# Designing a minibinder for menaquinone-dependent protoporphyrinogen oxidase

The target is menaquinone-dependent protoporphyrinogen oxidase from Bacteroidia.

Target sequence: MKTAILYLSTHGCTINVAHRIAVKLGGEVDLINLKNKPRVRLDDYDRIILGGSIHAGKIQKELRSFCERNLDKLTQKELGLYICCMYKGVQAEVQLRNAFPEALHRHAKAEAIMGGAFYFEKMNFVERFLVKKMTGTTKTTVRINQDAIRRFSDKMKQSTISDPDRA

Starting binder: NLLTREETAEILFEEADRLREENGEELKGKSLEELVKAFNKYLEENGAMEEIRKRISPKQLKELSSLIRFVIKGVFGFN

Predicted complex (target, then binder):
Amino acid sequence: MKTAILYLSTHGCTINVAHRIAVKLGGEVDLINLKNKPRVRLDDYDRIILGGSIHAGKIQKELRSFCERNLDKLTQKELGLYICCMYKGVQAEVQLRNAFPEALHRHAKAEAIMGGAFYFEKMNFVERFLVKKMTGTTKTTVRINQDAIRRFSDKMKQSTISDPDRA
Amino acid sequence: NLLTREETAEILFEEADRLREENGEELKGKSLEELVKAFNKYLEENGAMEEIRKRISPKQLKELSSLIRFVIKGVFGFN
Repeated sequence: MKTAILYLSTHGCTINVAHRIAVKLGGEVDLINLKNKPRVRLDDYDRIILGGSIHAGKIQKELRSFCERNLDKLTQKELGLYICCMYKGVQAEVQLRNAFPEALHRHAKAEAIMGGAFYFEKMNFVERFLVKKMTGTTKTTVRINQDAIRRFSDKMKQSTISDPDRA
Repeated sequence: NLLTREETAEILFEEADRLREENGEELKGKSLEELVKAFNKYLEENGAMEEIRKRISPKQLKELSSLIRFVIKGVFGFN
């Protein structure tokens, strides 16, 4: 099974998580930053994992546009979706829903919110001000949810023929 | 008691995340090679490298520098 993990980011959580997923999946896994390689050949892969970030306005639009252009092919793959997000609960679930077209959510084998990171060195002055106001600090903080990565990776490795029994 | 490749990588990811948290500003703008050097030094100084070498197979030891590079690419956001 050949896998691609596709993400749009310059730095940060989505890239970190992609590498962690690749180690857990094993086998043939290509990690592709769509910012650098927008013309990926989806036909080369049986399994696709898409990684998004919440605070990246233009980058979020580029990822969503990629998904929309490739809906037909993506819905023919074993598909996983994840985001990095510092929000929790309902706010995080809303962000996951908004990050990808609905057709992909209906098709996806696994979806996850992997936690997030504040990378202070990447923030503009407005972002630094807001983070400091909210958190009291402008220190880089990594809060990646290892259990979420493990559960997501386990689901992506499972056979698609197994369903829980229903009474 | 040998570590698997996955377990070794998890240790390396955790240590690399700590390096970025503690030294992110000082490491800003560094090349991949400079970050790999900094990380190897960090692992030697905190004793993690010695513990890993004791617990991995000779095959894993030969592959360790490429695994470290892979971890640093992920944690510091290369490619």

All structures here are computed, and each effect on binding is a judgment drawn from a modelled interface rather than a measurement.

## The middle of helix 1 and its neighbours

The first variant combines Leu2→Lys and Glu21→Gln, and is predicted to boost binding. Position 2 makes no steady target contact with either side chain. On helix 1, Gln21 gives up the glutamate's salt bridge to target Arg143, keeps its hold on Val142, including a backbone hydrogen bond, and adds packing on Thr140. A neutral amide may suffice here, though neither change is tested alone. This variant becomes the reference.

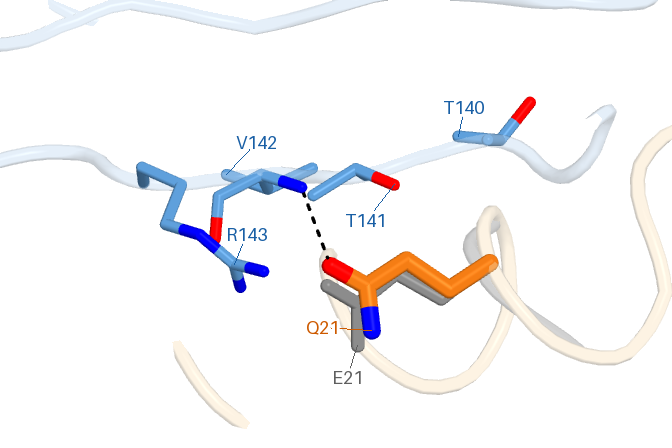
Glu21→Gln beside target Thr140, Val142 and Arg143, with the old side chain gray, the new one orange and target residues blue. Only one of the repeated predictions is pictured each time, with dashes for its possible hydrogen bonds; the text counts only contacts that most of the models share.

Arg20→Val with Phe70→Leu is expected to hurt badly. In the reference, binder Arg20 hydrogen-bonds to the backbone of target His11, rests on Tyr119 and pairs with Glu121. Phe70, on helix 4, covers target His19, Val23 and Leu31. The variant cannot be placed reliably, plausibly because both replacements have less reach and valine has no charge.

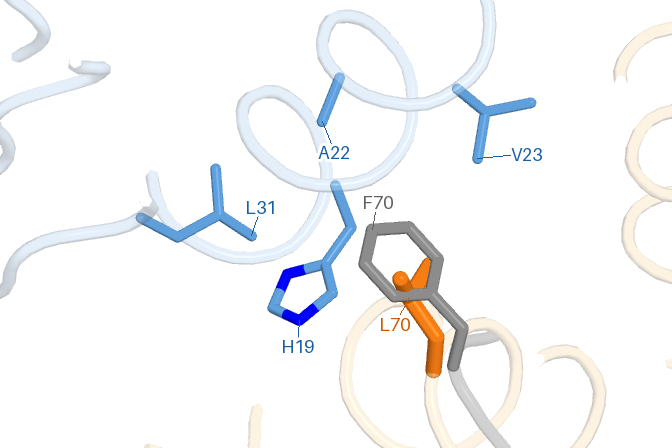
Phe70→Leu near target His19, Ala22, Val23 and Leu31.

Pairing Asp17→Trp with Asn79→Lys is predicted to diminish binding sharply. Binder Asp17 hydrogen-bonds to target Asn16, forms a salt bridge with target Arg20 and touches Val142, while the terminal Asn79 hydrogen-bonds to target Tyr7. No dependable complex emerges. A bulky, uncharged indole seems a poor substitute for a small acid in this polar setting.

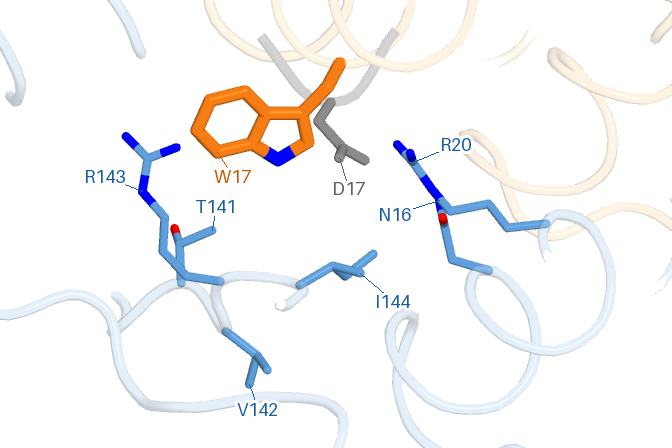
Asp17→Trp among target Asn16, Arg20, Val142 and Ile144.

Glu6→Lys and Phe13→Tyr together are expected to hurt greatly. Binder Glu6 lies against target Lys24, so the new lysine could meet repulsion. Phe13 packs on target His19 and Arg20, where an added hydroxyl may lack room or a partner. Both ideas are tentative because the variant's position is uncertain.

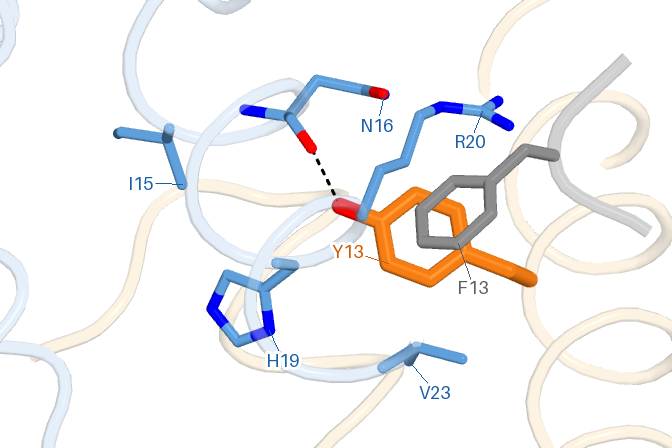
Phe13→Tyr beside target Asn16, His19, Arg20 and Val23.

For Gly24→His with Lys73→Tyr, binding is predicted to diminish substantially. Both binder positions go from grazing the target to packing on it, His24 on Thr140 and Tyr73 on Ile15 and His19. Meanwhile, binder Asp17 loses Asn16 and Val142, and binder Arg20 shifts from Tyr119 to Val142. The added bulk may displace contacts worth more than those it creates.

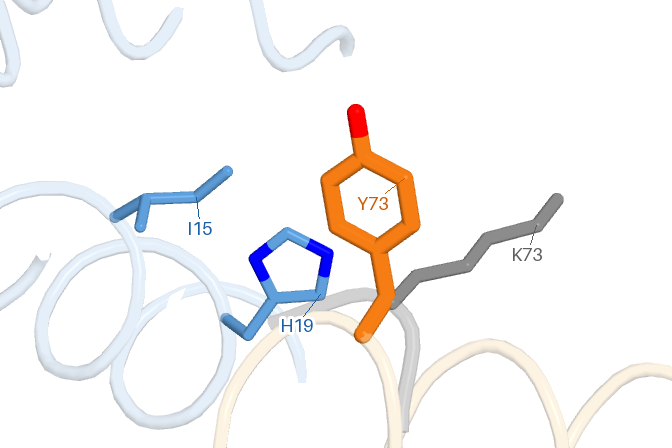
Lys73→Tyr next to target Ile15 and His19.

## The two ends of helix 1

Shortening two acids, Glu6→Asp and Glu50→Asp, is expected to help. Binder Asp6 only brushes target Val23 and Lys24, and position 50, on helix 3, has no steady contact before or after. The gains appear elsewhere: binder Arg5 hydrogen-bonds to the Val23 backbone, Glu10 packs on Gln146, and Phe70 reaches Ala22. This suggests a small reseating of the binder. Both changes carry into the new reference.

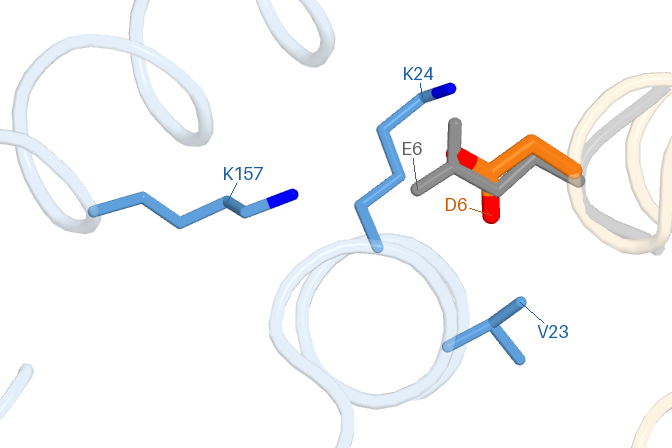
Glu6→Asp near target Val23 and Lys24.

Glu25→Tyr plus Val75→His is predicted to diminish binding severely. In this reference, binder Glu25 sits against the like-charged target Glu121, and Val75 just reaches target Asn16 and Tyr119. Removing an acid beside another acid might seem useful, yet the variant finds no reliable placement. The old contacts do not explain this.

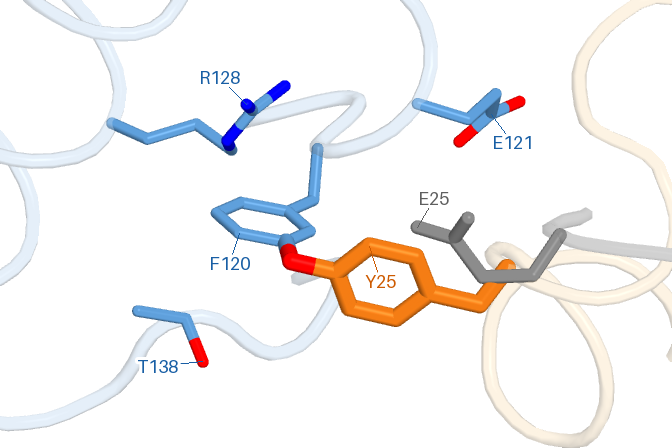
Glu25→Tyr near target Phe120, Glu121 and Arg128.

With Glu10→Leu and Phe70→Gln, the changes are expected to hurt considerably, and the modelled complex becomes uncertain. Binder Glu10 forms salt bridges with target Lys24 and Arg150, which leucine cannot do. Glutamine, in turn, offers a polar amide to the largely nonpolar patch under Phe70. Either mismatch could be responsible.

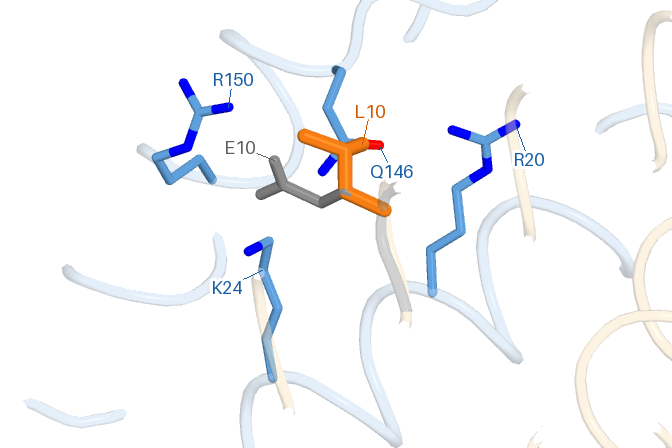
Glu10→Leu overlaid on the reference pose, near target Lys24, Gln146 and Arg150.

## The face between target His19 and Arg150

Introducing Phe13→Ile and Arg20→Ile is predicted to diminish binding greatly. Isoleucine lacks the flat ring that binder Phe13 lays on target His19 and Arg20, and the charge that binder Arg20 offers target Glu121. Its branching near the backbone also makes it less favorable in a helix than arginine. No trustworthy arrangement is available to separate these possibilities.

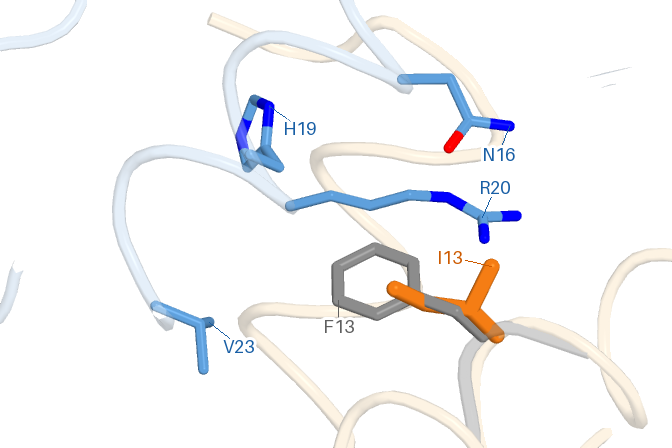
Phe13→Ile overlaid on the reference pose, beside target His19, Arg20 and Val23.

Ala9→Arg with Glu10→Lys is also expected to hurt badly, leaving the binder's placement unresolved. Binder Ala9 fits against target Val23, where arginine may be too large. Lys10 would present a positive charge to target Lys24 and Arg150, probably turning attraction into repulsion.

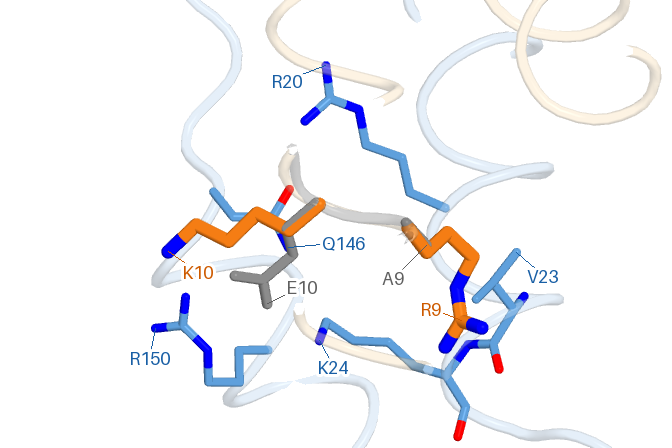
Ala9→Arg and Glu10→Lys overlaid on the reference pose, near target Val23, Lys24 and Arg150.

Changing both interface phenylalanines, Phe13→Tyr and Phe70→Ala, is predicted to diminish binding steeply. The two binder rings share target His19, and alanine would leave most of the neighbouring Ala22, Val23 and Leu31 patch uncovered. The complex is again poorly defined. Tyr13 has now appeared in two unfavorable variants, but each includes another plausible cause.

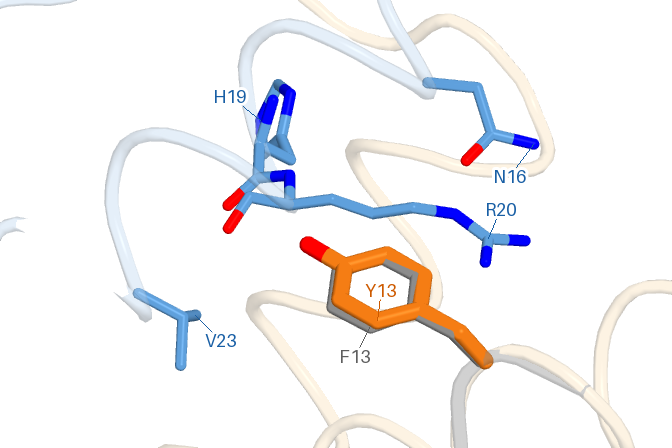
Phe13→Tyr overlaid on the reference pose, beside target Asn16, His19, Arg20 and Val23.

The pair Phe13→Leu and Asp17→Met is expected to hurt severely. Target Arg20 normally meets both binder residues, a ring for packing and a carboxylate for charge pairing. Leucine and methionine supply neither feature, which may be why no convincing complex forms.

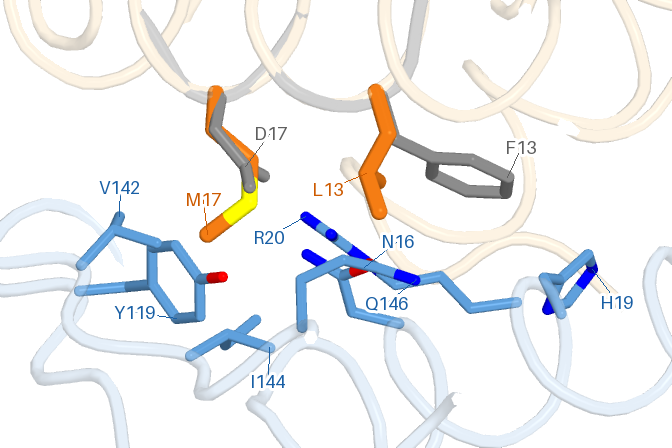
Phe13→Leu and Asp17→Met overlaid on the reference pose, near target Asn16, His19, Arg20 and Val142.

## Helix 4 and the C-terminal loop

Arg20→Ile returns with Gly77→Glu, and is predicted to diminish binding. Binder Ile20 still packs on target Tyr119 but loses the salt bridge to Glu121. Gly77 scarcely meets target Ile15, whereas Glu77 packs on His11, Gly12 and Ile15, hydrogen-bonds to the Gly12 backbone and pairs with Lys122. These gains apparently fail to offset the lost arginine, or perhaps the lost glycine flexibility. Ile20 is at least compatible with a modelled complex.

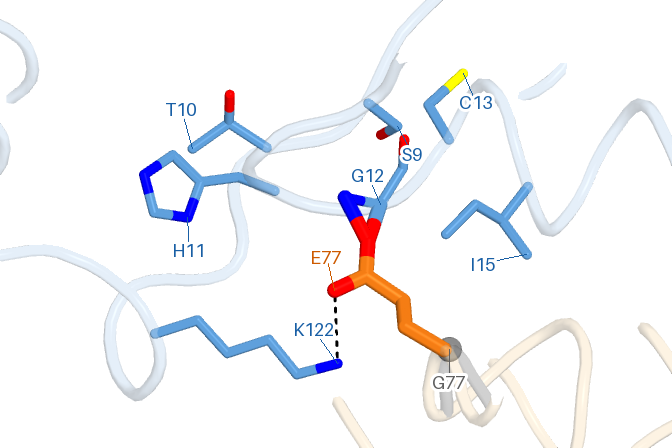
Gly77→Glu beside target His11, Gly12, Ile15 and Lys122.

Asp17→Phe together with Phe70→Leu is expected to hurt greatly, with no reliable binding position. Like tryptophan and methionine before it, phenylalanine at binder position 17 cannot reproduce the acid's polar bonds to target Asn16 and Arg20. Leu70 probably also covers less of the surface around target Val23.

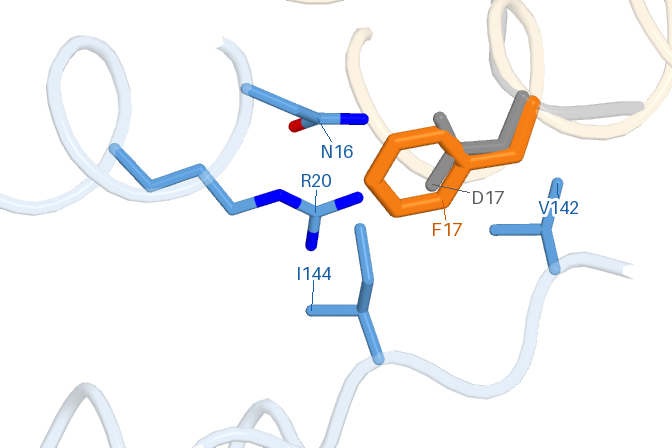
Asp17→Phe overlaid on the reference pose, among target Asn16, Arg20, Val142 and Ile144.

The variant carrying Arg5→Lys and Phe70→Ile is predicted to diminish binding by a wide margin. Binder Lys5 loses the hydrogen bond to the target Val23 backbone. Ile70 only skims His19 and Val23 and no longer reaches Ala22 or Leu31. Binder Leu67 and Lys73 pick up packing on Val23 and His19 respectively, but seemingly cannot compensate. Preserving charge and hydrophobicity does not guarantee the same fit.

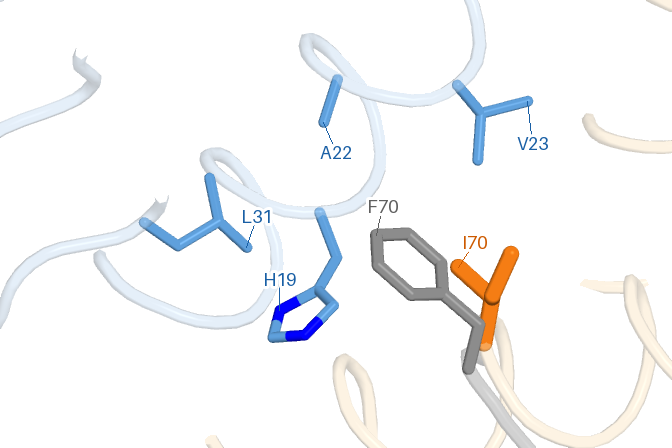
Phe70→Ile near target His19, Ala22, Val23 and Leu31.

Glu14→Asp with Asn79→Glu is expected to help. Binder Glu14 has no steady target contact, but the shorter Asp14 forms a salt bridge with target Arg20, joining Asp17. At the binder's C-terminus, Glu79 trades the hydrogen bond to target Tyr7 for bonds to Asn33 and Asn36, whose amides suit a carboxylate, and packs on Asn33. Either change could contribute, and both enter the reference.

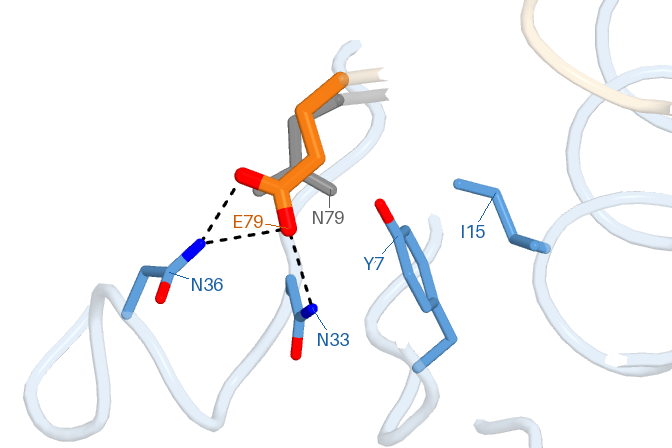
Asn79→Glu near target Tyr7, Asn33 and Asn36.

Combining Gln21→Asn and Lys73→Arg is predicted to diminish binding strongly. Binder Asn21 packs on target Val142 but loses the backbone hydrogen bond, presumably because it is one methylene too short. Arg73 makes only marginal contact with target His19, much as lysine does, and binder Glu25 stops packing on Glu121. The reference stays unchanged.

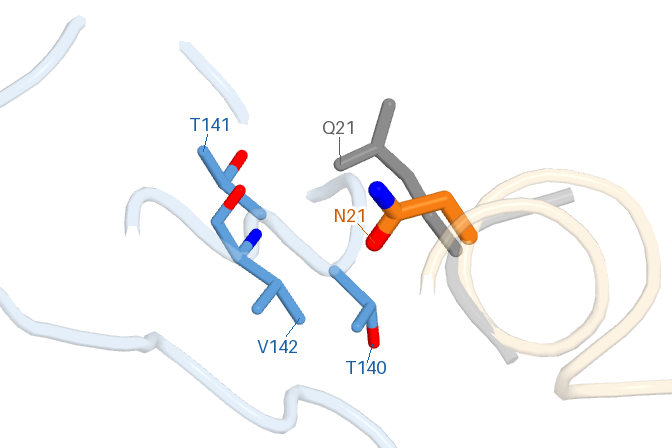
Gln21→Asn beside target Thr140, Thr141 and Val142.

## The complete interface

The best design carries Leu2→Lys, Glu6→Asp, Glu14→Asp, Glu21→Gln, Glu50→Asp and Asn79→Glu. Together they are predicted to boost binding greatly over the start, and the interface is modelled with confidence.

Final binder: NKLTRDETAEILFDEADRLRQENGEELKGKSLEELVKAFNKYLEENGAMDEIRKRISPKQLKELSSLIRFVIKGVFGFE

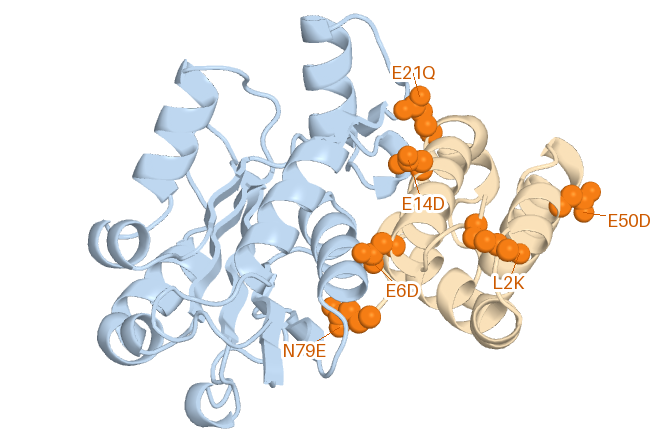
The final complex, with the target pale blue, the binder pale orange and side chains that differ from the start as orange spheres.

Because every variant contains two changes, the preferences at individual positions remain inferences.

The predictions favor an acidic face on helix 1 opposite the target's basic residues: binder Glu10 for Lys24 and Arg150, Asp14 and Asp17 for target Arg20, and Asp6 against Lys24. Beside it, they favor Phe13 on target His19 and Arg20, Phe70 across His19, Ala22, Val23 and Leu31, and a small Ala9 against Val23.

Around this centre, reach appears to matter. Binder Arg5 and Gln21 are long enough to hydrogen-bond to the target backbone at Val23 and Val142. Binder Arg20 rests on Tyr119 while pairing with Glu121, Glu25 pairs with target Arg128, and Glu79 accepts hydrogen bonds from Asn33 and Asn36.

The predictions argue against positive charge at binder positions 6, 9 and 10, nonpolar replacements for Glu10, Asp17 or Arg20, and the substitutes tried for either phenylalanine. They also discourage shortening Arg5 or Gln21, or adding bulk at positions 24, 25, 73, 75 and 77, even where it creates new contacts.